The target was bacterial 1-deoxy-D-xylulose-5-phosphate reductoisomerase.

Target sequence: MKKIAILGSTGSIGKSTLKIIKQNPDLYDVVAIGANTNIDDLEKQANEFNPKIIAVFDENKAKDLKKRLSNHPEIKVVSSIDGLIEIATLGEIDLVMVAMQGSIALKPTIEAIKAKKVIGLANKEVLVAAGDLINKLKKEYKACIVPVDSEHSAIFQ

Starting minibinder: QISRKEIKGIRKFLAKAAQLLKEDPEEFYKEVRIMLTLLYPYLPPASLDKEIRKLLNALYEYFQNKDLTDEEIKEIYKIIIELYKEIQN

Backbone model:
């Protein structure tokens, strides 16, 4: 069984990824989810998938989510960029789906590459802002980066 | 190592992906790309992955084109079947 982390589980690609995981319980287990601010969706996802760790970039929203999840004290809630990096680099994770919007996903993606994770990359801002760096790090760490959007296919040449 | 239960699951997973593309490639192309992305952790080690990598690259090239013909959909079916045979070996 392969273990999955999702950066941006509350967006379109993140939700589609969770749907596929739910339909294939013999293949996948979602261990970590994260979002920028959408703790309403993260709470629903926590109850449905029971992840080990949830990252919320917004520190105040992270505190609110931890309070909402009082019935799940086993779920660790982390915040800020360090929280996003933690879920992207957990030793047990086999694949990180980078579905989070914006440049806040850049540093967690870099750290996942350094941790030699398989990376599903759906963030256009990471490619535009740092494509040459990502390609250099991919070669250096022999990382597996898989495009989720057709516009990302050039990275996999 | 992939268990026999996991191999059965991968077969169903690939058959579902092919079914979705046959039903409506415009509606389901994104879901199938996510499915193929999720398959990567199950790929064999580098010594076997040349053939699997060729098959996955062929699938990704088809998925760049949203206007797939019936013949391209049949070719995708064939590639998916060959992919799961390679995973068993």
């Amino acid at each position: 069984m392969k273990k999955i982390a999702i950066l941006g589980s509350t967006g379109s690609i993140g939700k589609s990824t969770l749907k596929i995981i739910k339909q294939n319980p013999d293949l996948y287990d979602v261990v970590a989810i994260g979002a920028n601010t959408n703790i309403d969706d993260l709470e629903k996802q926590a109850n449905e998938f029971n992840p080990k760790i949830i990252a919320v970039f917004d520190e105040n929203k992270a505190k609110d989510l931890k309070k909402r999840l009082s019935n799940h004290p086993e779920i660790k809630v982390v915040s800020s960029i360090d929280g996003l990096i933690e879920i992207a680099t957990l030793g047990e994770i086999d694949l990180v789906m980078v579905a989070m919007q914006g440049s806040i996903a850049l540093k967690p993606t870099i750290e996942a590459i350094k941790a030699k994770k398989v990376i599903g990359l759906a963030n256009k801002e990471v490619l535009v802002a740092a494509g040459d760096l990502i390609n250099k790090l991919k070669k250096e760490y022999k990382a597996c980066i898989v495009p989720v959007d057709s516009e990302h296919s050039a990275i996999f040449q | 190592q992939i268990s026999r239960k996991e191999i059965k699951g991968i077969r169903k997973f690939l058959a579902k992906a092919a079914q979705l593309l046959k039903e409506d490639p415009e509606e389901f192309y994104k879901e199938v790309r996510i499915m193929l992305t999720l398959l990567y952790p199950y790929l064999p080690p580098a010594s076997l992955d040349k053939e699997i990598r060729k098959l996955l690259n062929a699938l990704y090239e088809y998925f760049q084109n949203k206007d797939l013909t019936d013949e391209e959909i049949k070719e995708i079916y064939k590639i998916i079947i060959e992919l799961y045979k390679e995973i068993q070996n």

Every structure and every change in binding described here came from computer prediction, with no laboratory measurement.

## Variant 1

We began with E6D and M35F, which together were predicted to impair binding. In the binder's first helix, Glu6 had hydrogen-bonded to the backbone of target Met1. The shorter aspartate lost that bond and lay against target Leu27. In the second helix, Phe35 met target Ile20 just as methionine had. The binder's Lys5 also lost its salt bridge to target Asp26, so a loosened first helix may explain the result. The starting design remained the current lead.

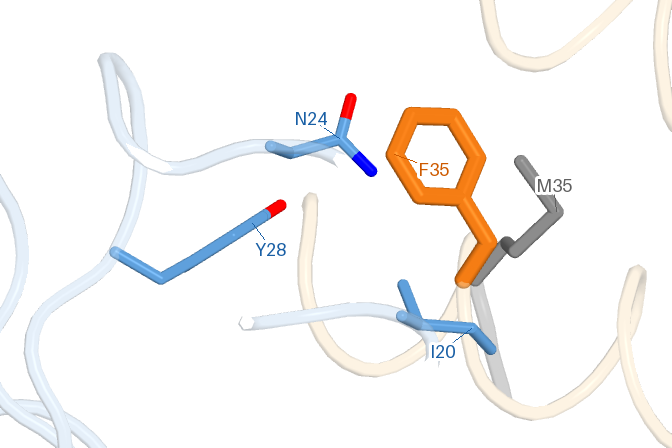
The M35F swap beside target Ile20, Asn24 and Tyr28, with the old side chain gray, the new one orange and target residues blue. Each close-up shows one of several predicted models, with close polar atoms joined by dashes; some don't hold up in repeat predictions, and the text doesn't count them.

## Variant 2

Next came E6Y, Y42W and Y60L, a predicted loss. The binder's Tyr42, in the second helix, had hydrogen-bonded to the backbone of target Lys2 and Leu27 while resting against both and Tyr28. Tryptophan kept only the packing with Lys2. In the third helix, Leu60 gave up tyrosine's contact with target Val146 and Pro147. The bond from position 6 to target Met1 vanished again, and the binder shifted.

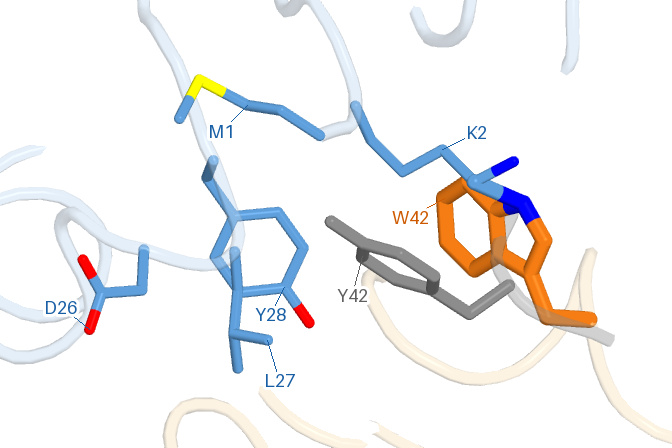
Y42W near target Lys2, Leu27 and Tyr28.

## Variant 3

Combining R33I, Y42F and Y60A was predicted to diminish binding sharply. The binder could not be placed reliably, so we knew only what had been removed: Arg33, which bonded to the backbone of target Val148, the hydroxyl of Tyr42, and the ring of Tyr60. Any of these could have mattered.

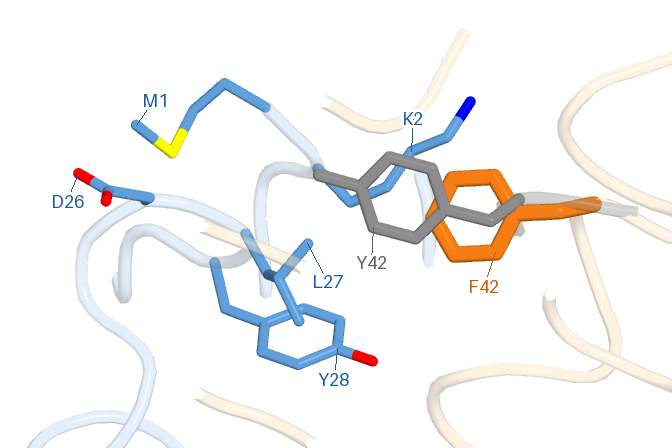
Y42F with target Lys2, Leu27 and Tyr28.

## Variant 4

The swaps E6K, E31V and R33N were predicted to destabilize the complex. In the binder's second helix, Glu31 had formed a salt bridge with target Lys19, whereas the uncharged valine merely grazed target Ile20. Asn33 stayed against target Val148 without arginine's backbone bond, and Lys6 lost the bond to target Met1. Losing these polar links plausibly added up.

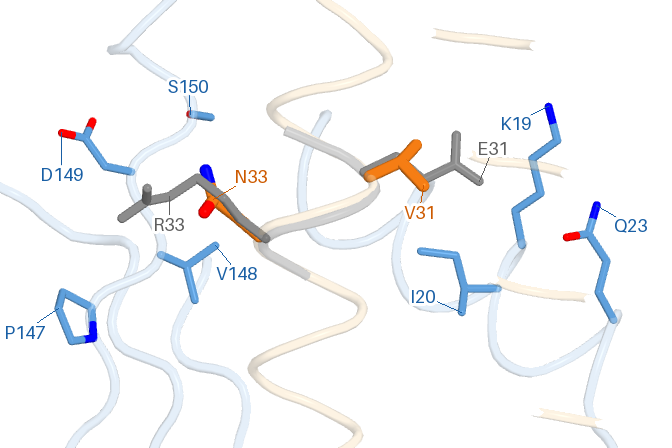
R33N and E31V among target Lys19, Ile20, Val148 and Ser150.

## Variant 5

With G9A, R33K and P41E, the predicted loss was large, and no dependable placement emerged. The binder's Gly9 had only brushed target Leu27, but Pro41, in the second helix, had sat against target Lys2 and Leu95. A charged glutamate may have been unwelcome beside that leucine, though the other swaps could have contributed.

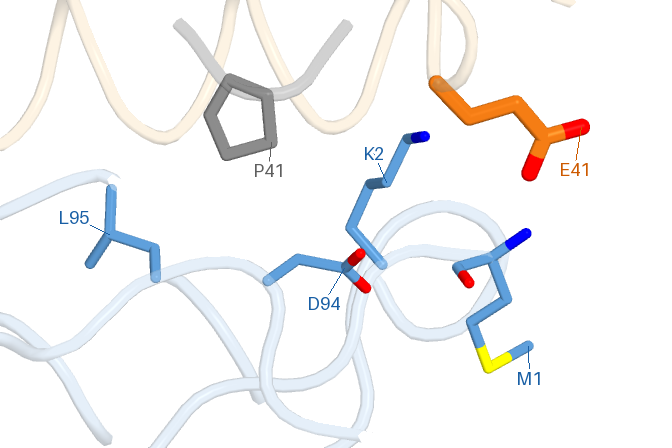
P41E, with the variant laid onto the earlier design's pose, near target Lys2, Asp94 and Leu95.

## Variant 6

The pair R33V and P44V was predicted to improve binding. The binder's Val33 kept contact with target Val148 while giving up arginine's backbone bond and its contact with target Ser150. At the end of the same helix, Val44 lightly touched target Cys144, where proline had made no lasting contact. A compact hydrophobic residue may have suited Val148, but the swaps were not separated. Both went forward in what became the current lead.

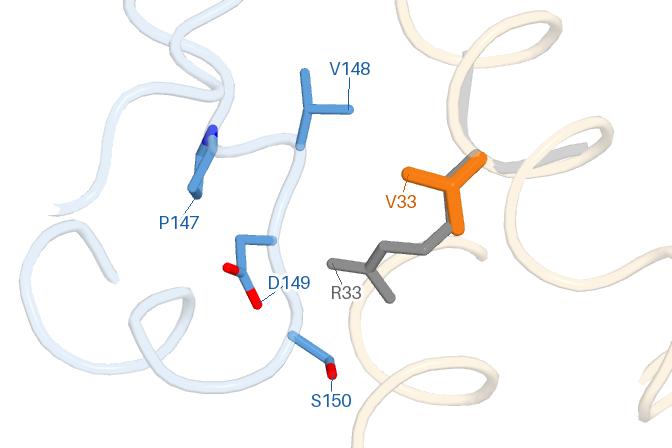
R33V beside target Val148 and Ser150.

## Variant 7

Y29R, P41N and Y42F brought a steep predicted loss and left the binder's position uncertain. Its Tyr29 had only skimmed target Ser150. More suggestively, a polar residue again replaced the proline facing target Leu95, and position 42 again lost its hydrogen-bonding hydroxyl.

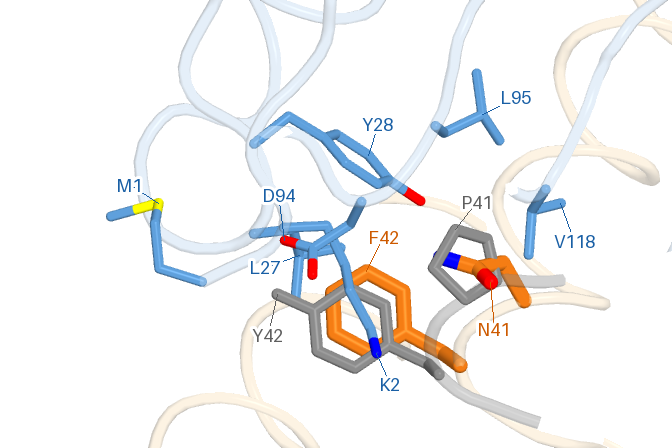
Y42F and P41N near target Lys2, Leu27, Tyr28 and Leu95.

## Variant 8

Together, L39M and Q64T were predicted to impair binding. The binder's Met39 gained a backbone hydrogen bond with target Tyr28. In the third helix, however, Gln64 had bonded to the backbone of target Ser150, and the shorter threonine only grazed target Ile145 and Pro147. The binder's Tyr60 also lost a bond to the Pro147 backbone, so the cost may have fallen on this helix.

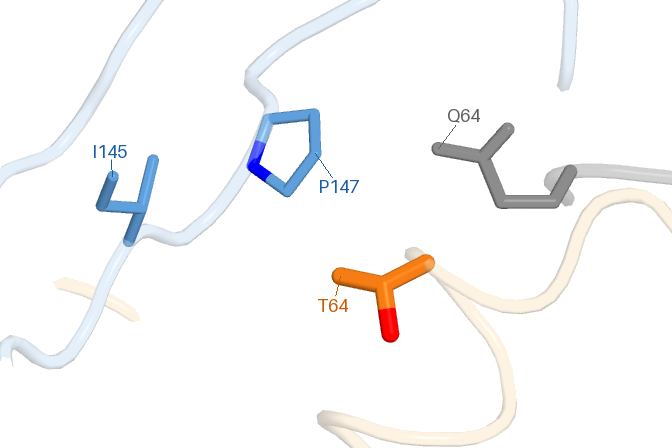
Q64T, with the old binder laid onto the new pose, beside target Ile145 and Pro147.

## Variant 9

For P41M with K66S, the result was a predicted gain. The binder's Pro41 had touched target Lys2 and Leu95. As the binder shifted, methionine reached across target Leu95, Val118, Ile119, Gly120 and Val146. Its long, flexible, nonpolar side chain seemed well matched to these hydrophobic strands, in keeping with the earlier results for glutamate and asparagine. Ser66, in a binder loop, just brushed target His152, making methionine the likelier contributor, though it was not tested alone. Both swaps joined the current lead.

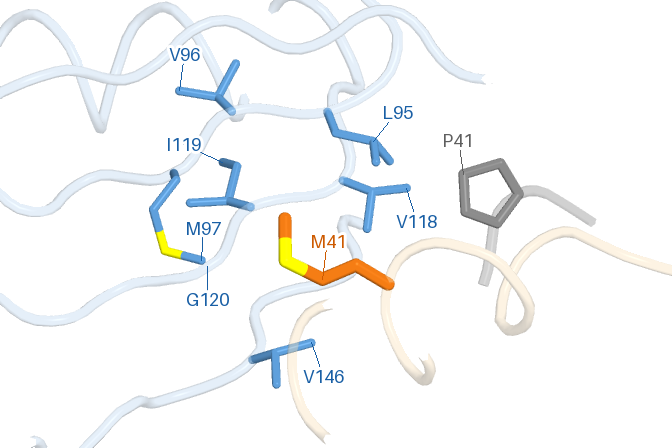
P41M, with the old binder laid onto the new pose, against target Leu95, Val118, Gly120 and Val146.

## Variant 10

I34Q and S66G were predicted to destabilize the complex severely, and the binder found no trustworthy position. Its Ile34, in the second helix, had nestled against target Ile13 and Ile20. A polar amide was probably a poor substitute on that greasy surface, although glycine may also have loosened the binder's loop.

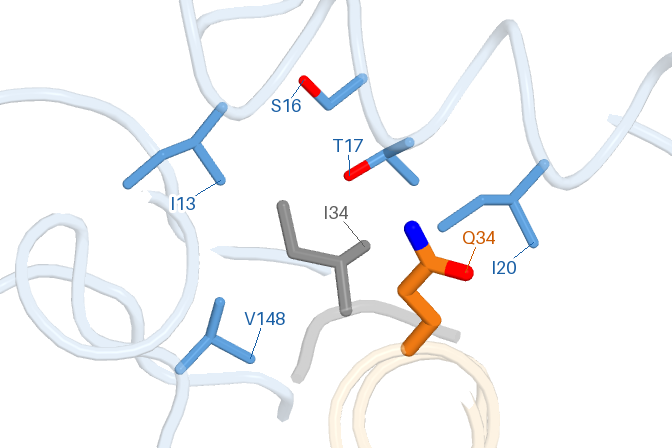
I34Q facing target Ile13, Thr17 and Ile20.

## Variant 11

We then saw K12R and L39F, which were predicted to diminish binding greatly. In the binder's first helix, arginine preserved lysine's salt bridge to target Asp26. Phe39, like leucine, made only glancing contact with target Tyr28. The contacts did not explain the result.

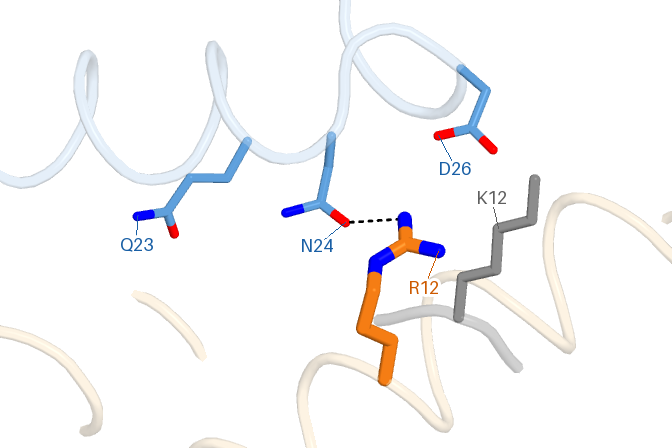
K12R near target Gln23, Asn24 and Asp26.

## Variant 12

Pairing M35F with Q64F gave a large predicted loss. The binder's Phe35 maintained contact with target Ile20. Gln64 had no lasting partner in the current lead, and phenylalanine added contact with target Pro147. Nothing here accounted for the loss, and an added contact was evidently no guarantee of a predicted gain.

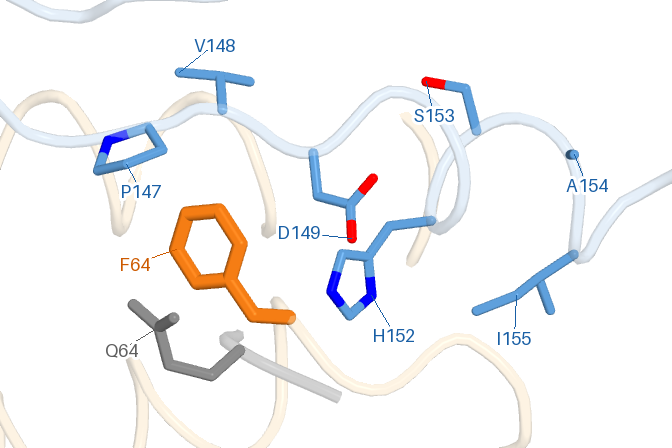
Q64F near target Pro147, Asp149 and His152.

## Variant 13

Y42F with S66P was predicted to impair binding heavily. The binder's Phe42 still lay against target Lys2, Leu27 and Tyr28, but could not make the bond that tyrosine now formed with the backbone of target Met1. Pro66 lost serine's faint contact with target His152. The missing hydroxyl was a reasonable suspect, though proline could also have distorted the loop.

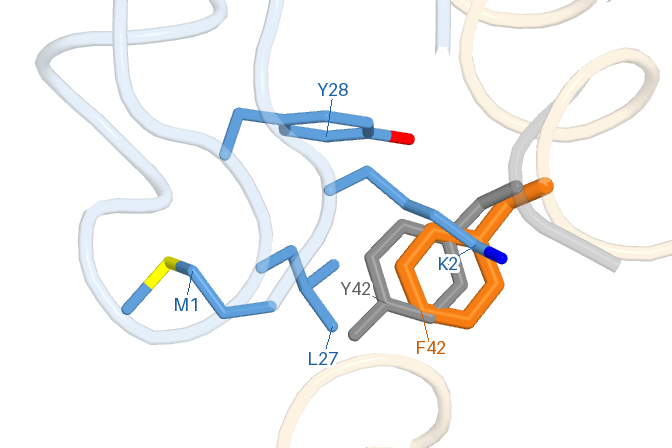
Y42F beside target Met1, Lys2, Leu27 and Tyr28.

## Variant 14

The combination of F13Q, K30Q and N65S was predicted to boost binding. In the binder's first helix, Phe13 had rested against target Ile20, Asn24, Leu27 and Tyr28, which glutamine only skimmed. In the second, Gln30 met target Ile13, where lysine had lacked a stable partner. Ser65 brushed target His152 much as asparagine had.

The binder shifted, bringing its Val33 against target Val148 and its Leu38 against target Ile4. Removing the bulky ring may have let the second helix settle differently, but no swap could be credited alone. All were kept, and this variant became the current lead.

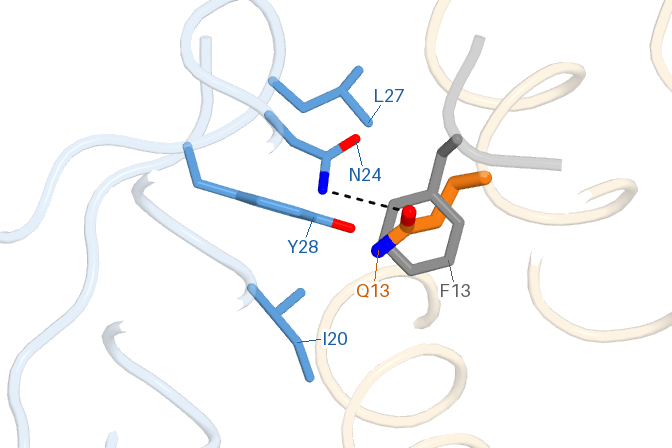
F13Q facing target Ile20, Asn24, Leu27 and Tyr28.

## Variant 15

L14A, M35S and Q64P were predicted to destabilize the complex markedly. Binder position 14 had no lasting target contact before or after, Ser35 still met target Ile20, and position 64 traded a light touch on target Pro147 for one on Asp149. The binder moved, and its Leu38 lost target Ile4 and Leu95. Smaller side chains and a proline within a helix may have disturbed the binder's own fold.

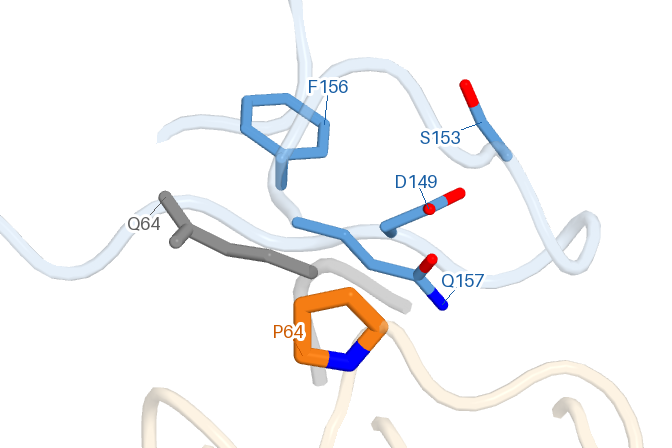
Q64P, with the old binder laid onto the new pose, near target Asp149, Ser153 and Phe156.

## Variant 16

With Y42F and L83M came a large predicted loss. Position 83, in the binder's fourth helix, had no lasting target contact with either residue. Phe42 kept tyrosine's packing but lost the bonds to the backbone of target Lys2 and Leu27. Farther away, the binder's Tyr60 lost its bond to target Lys138. This was the clearest hint that the hydroxyl at position 42 anchored the binder.

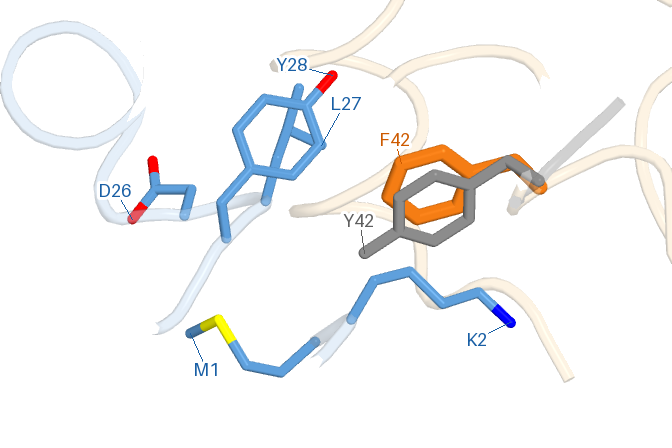
Y42F against target Lys2, Leu27 and Tyr28.

## Variant 17

The set K5R, K16Q and Q64P was predicted to diminish binding substantially. The binder's Arg5 retained the salt bridge to target Asp26, and Gln16 newly grazed target Asn24. Pro64 made no lasting contact, while nearby Tyr60 and Phe63 lost target Lys138 and Pro147, respectively. Proline lacks the backbone hydrogen that holds a helix together, so it may have unsettled the third helix.

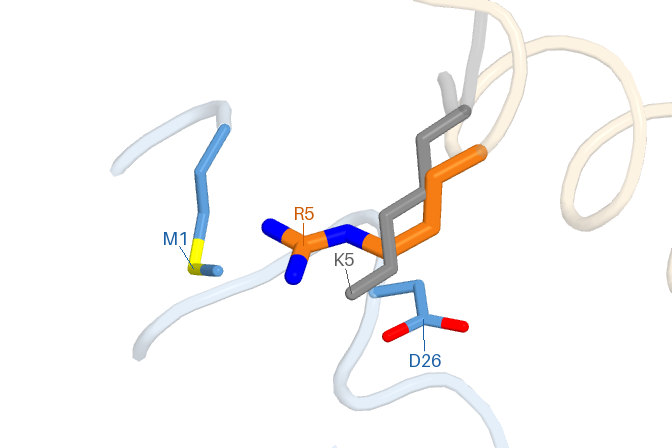
K5R beside target Met1 and Asp26.

## Variant 18

P25F and S66K were predicted to impair binding. At the start of the binder's second helix, Pro25 had rested against target Phe156, a contact that phenylalanine did not keep. Ser66 had brushed target Lys124, Glu151 and His152, while lysine touched only His152. The compact original residues may have fitted this edge better.

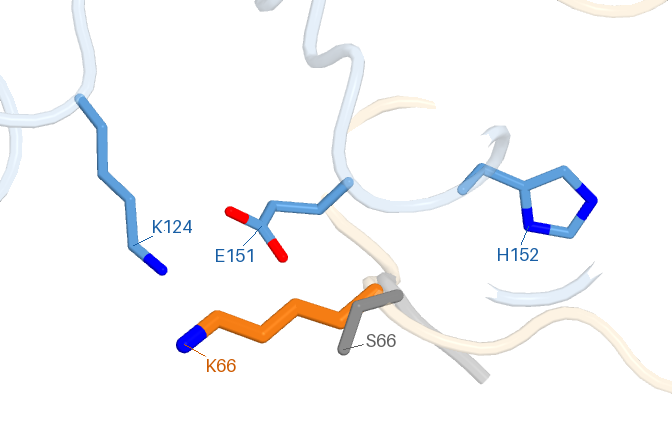
S66K near target Lys124, Glu151 and His152.

## What the predictions favored

The best design was variant 14, carrying F13Q, K30Q, R33V, P41M, P44V, N65S and K66S. Its interface was modelled with confidence, and it was predicted to bind far better than the start.

Final sequence: QISRKEIKGIRKQLAKAAQLLKEDPEEFYQEVVIMLTLLYMYLVPASLDKEIRKLLNALYEYFQSSDLTDEEIKEIYKIIIELYKEIQN

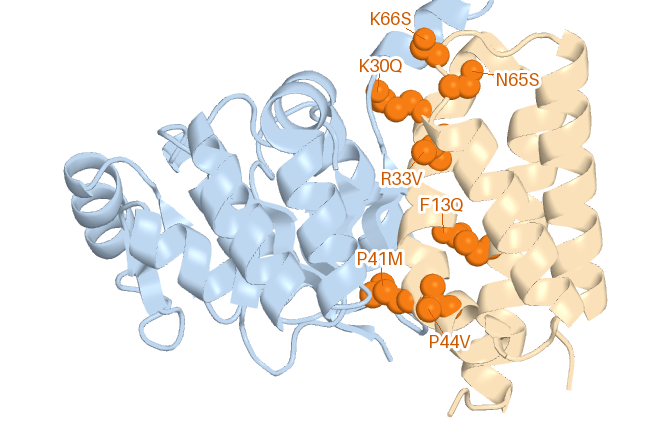
The whole final complex, with the target pale blue, the binder pale orange and side chains that differ from the start as orange spheres.

The predictions favored a hydrophobic face along the binder's second helix. Ile34, Met35 and Leu38 covered target Ile20, Val33 and Thr37 met target Val148, and Tyr40 and Val44 met target Cys144. Position 41 did best with a long nonpolar methionine, which finally lay against target Ile4, Tyr28 and Leu95. Farther along the target, the binder's Pro25 met Phe156, and its Tyr60 and Phe63 rested on Pro147.

Polar anchors bordered that face. The best supported was the binder's Tyr42, bonded to the backbone of target Lys2 and Leu27, since every variant replacing it brought a predicted loss. The binder's Glu6 bonded to target Met1 and its Tyr60 to Lys138, while its Lys5 and Glu31 paired with target Asp26 and Lys19.

Because swaps always came in groups, the cautions remained inferences. The predictions argued against removing the hydroxyl at binder position 42, placing polar residues at 34 or 41, replacing Glu6, Met35 or Tyr60, and putting proline into the third helix at 64.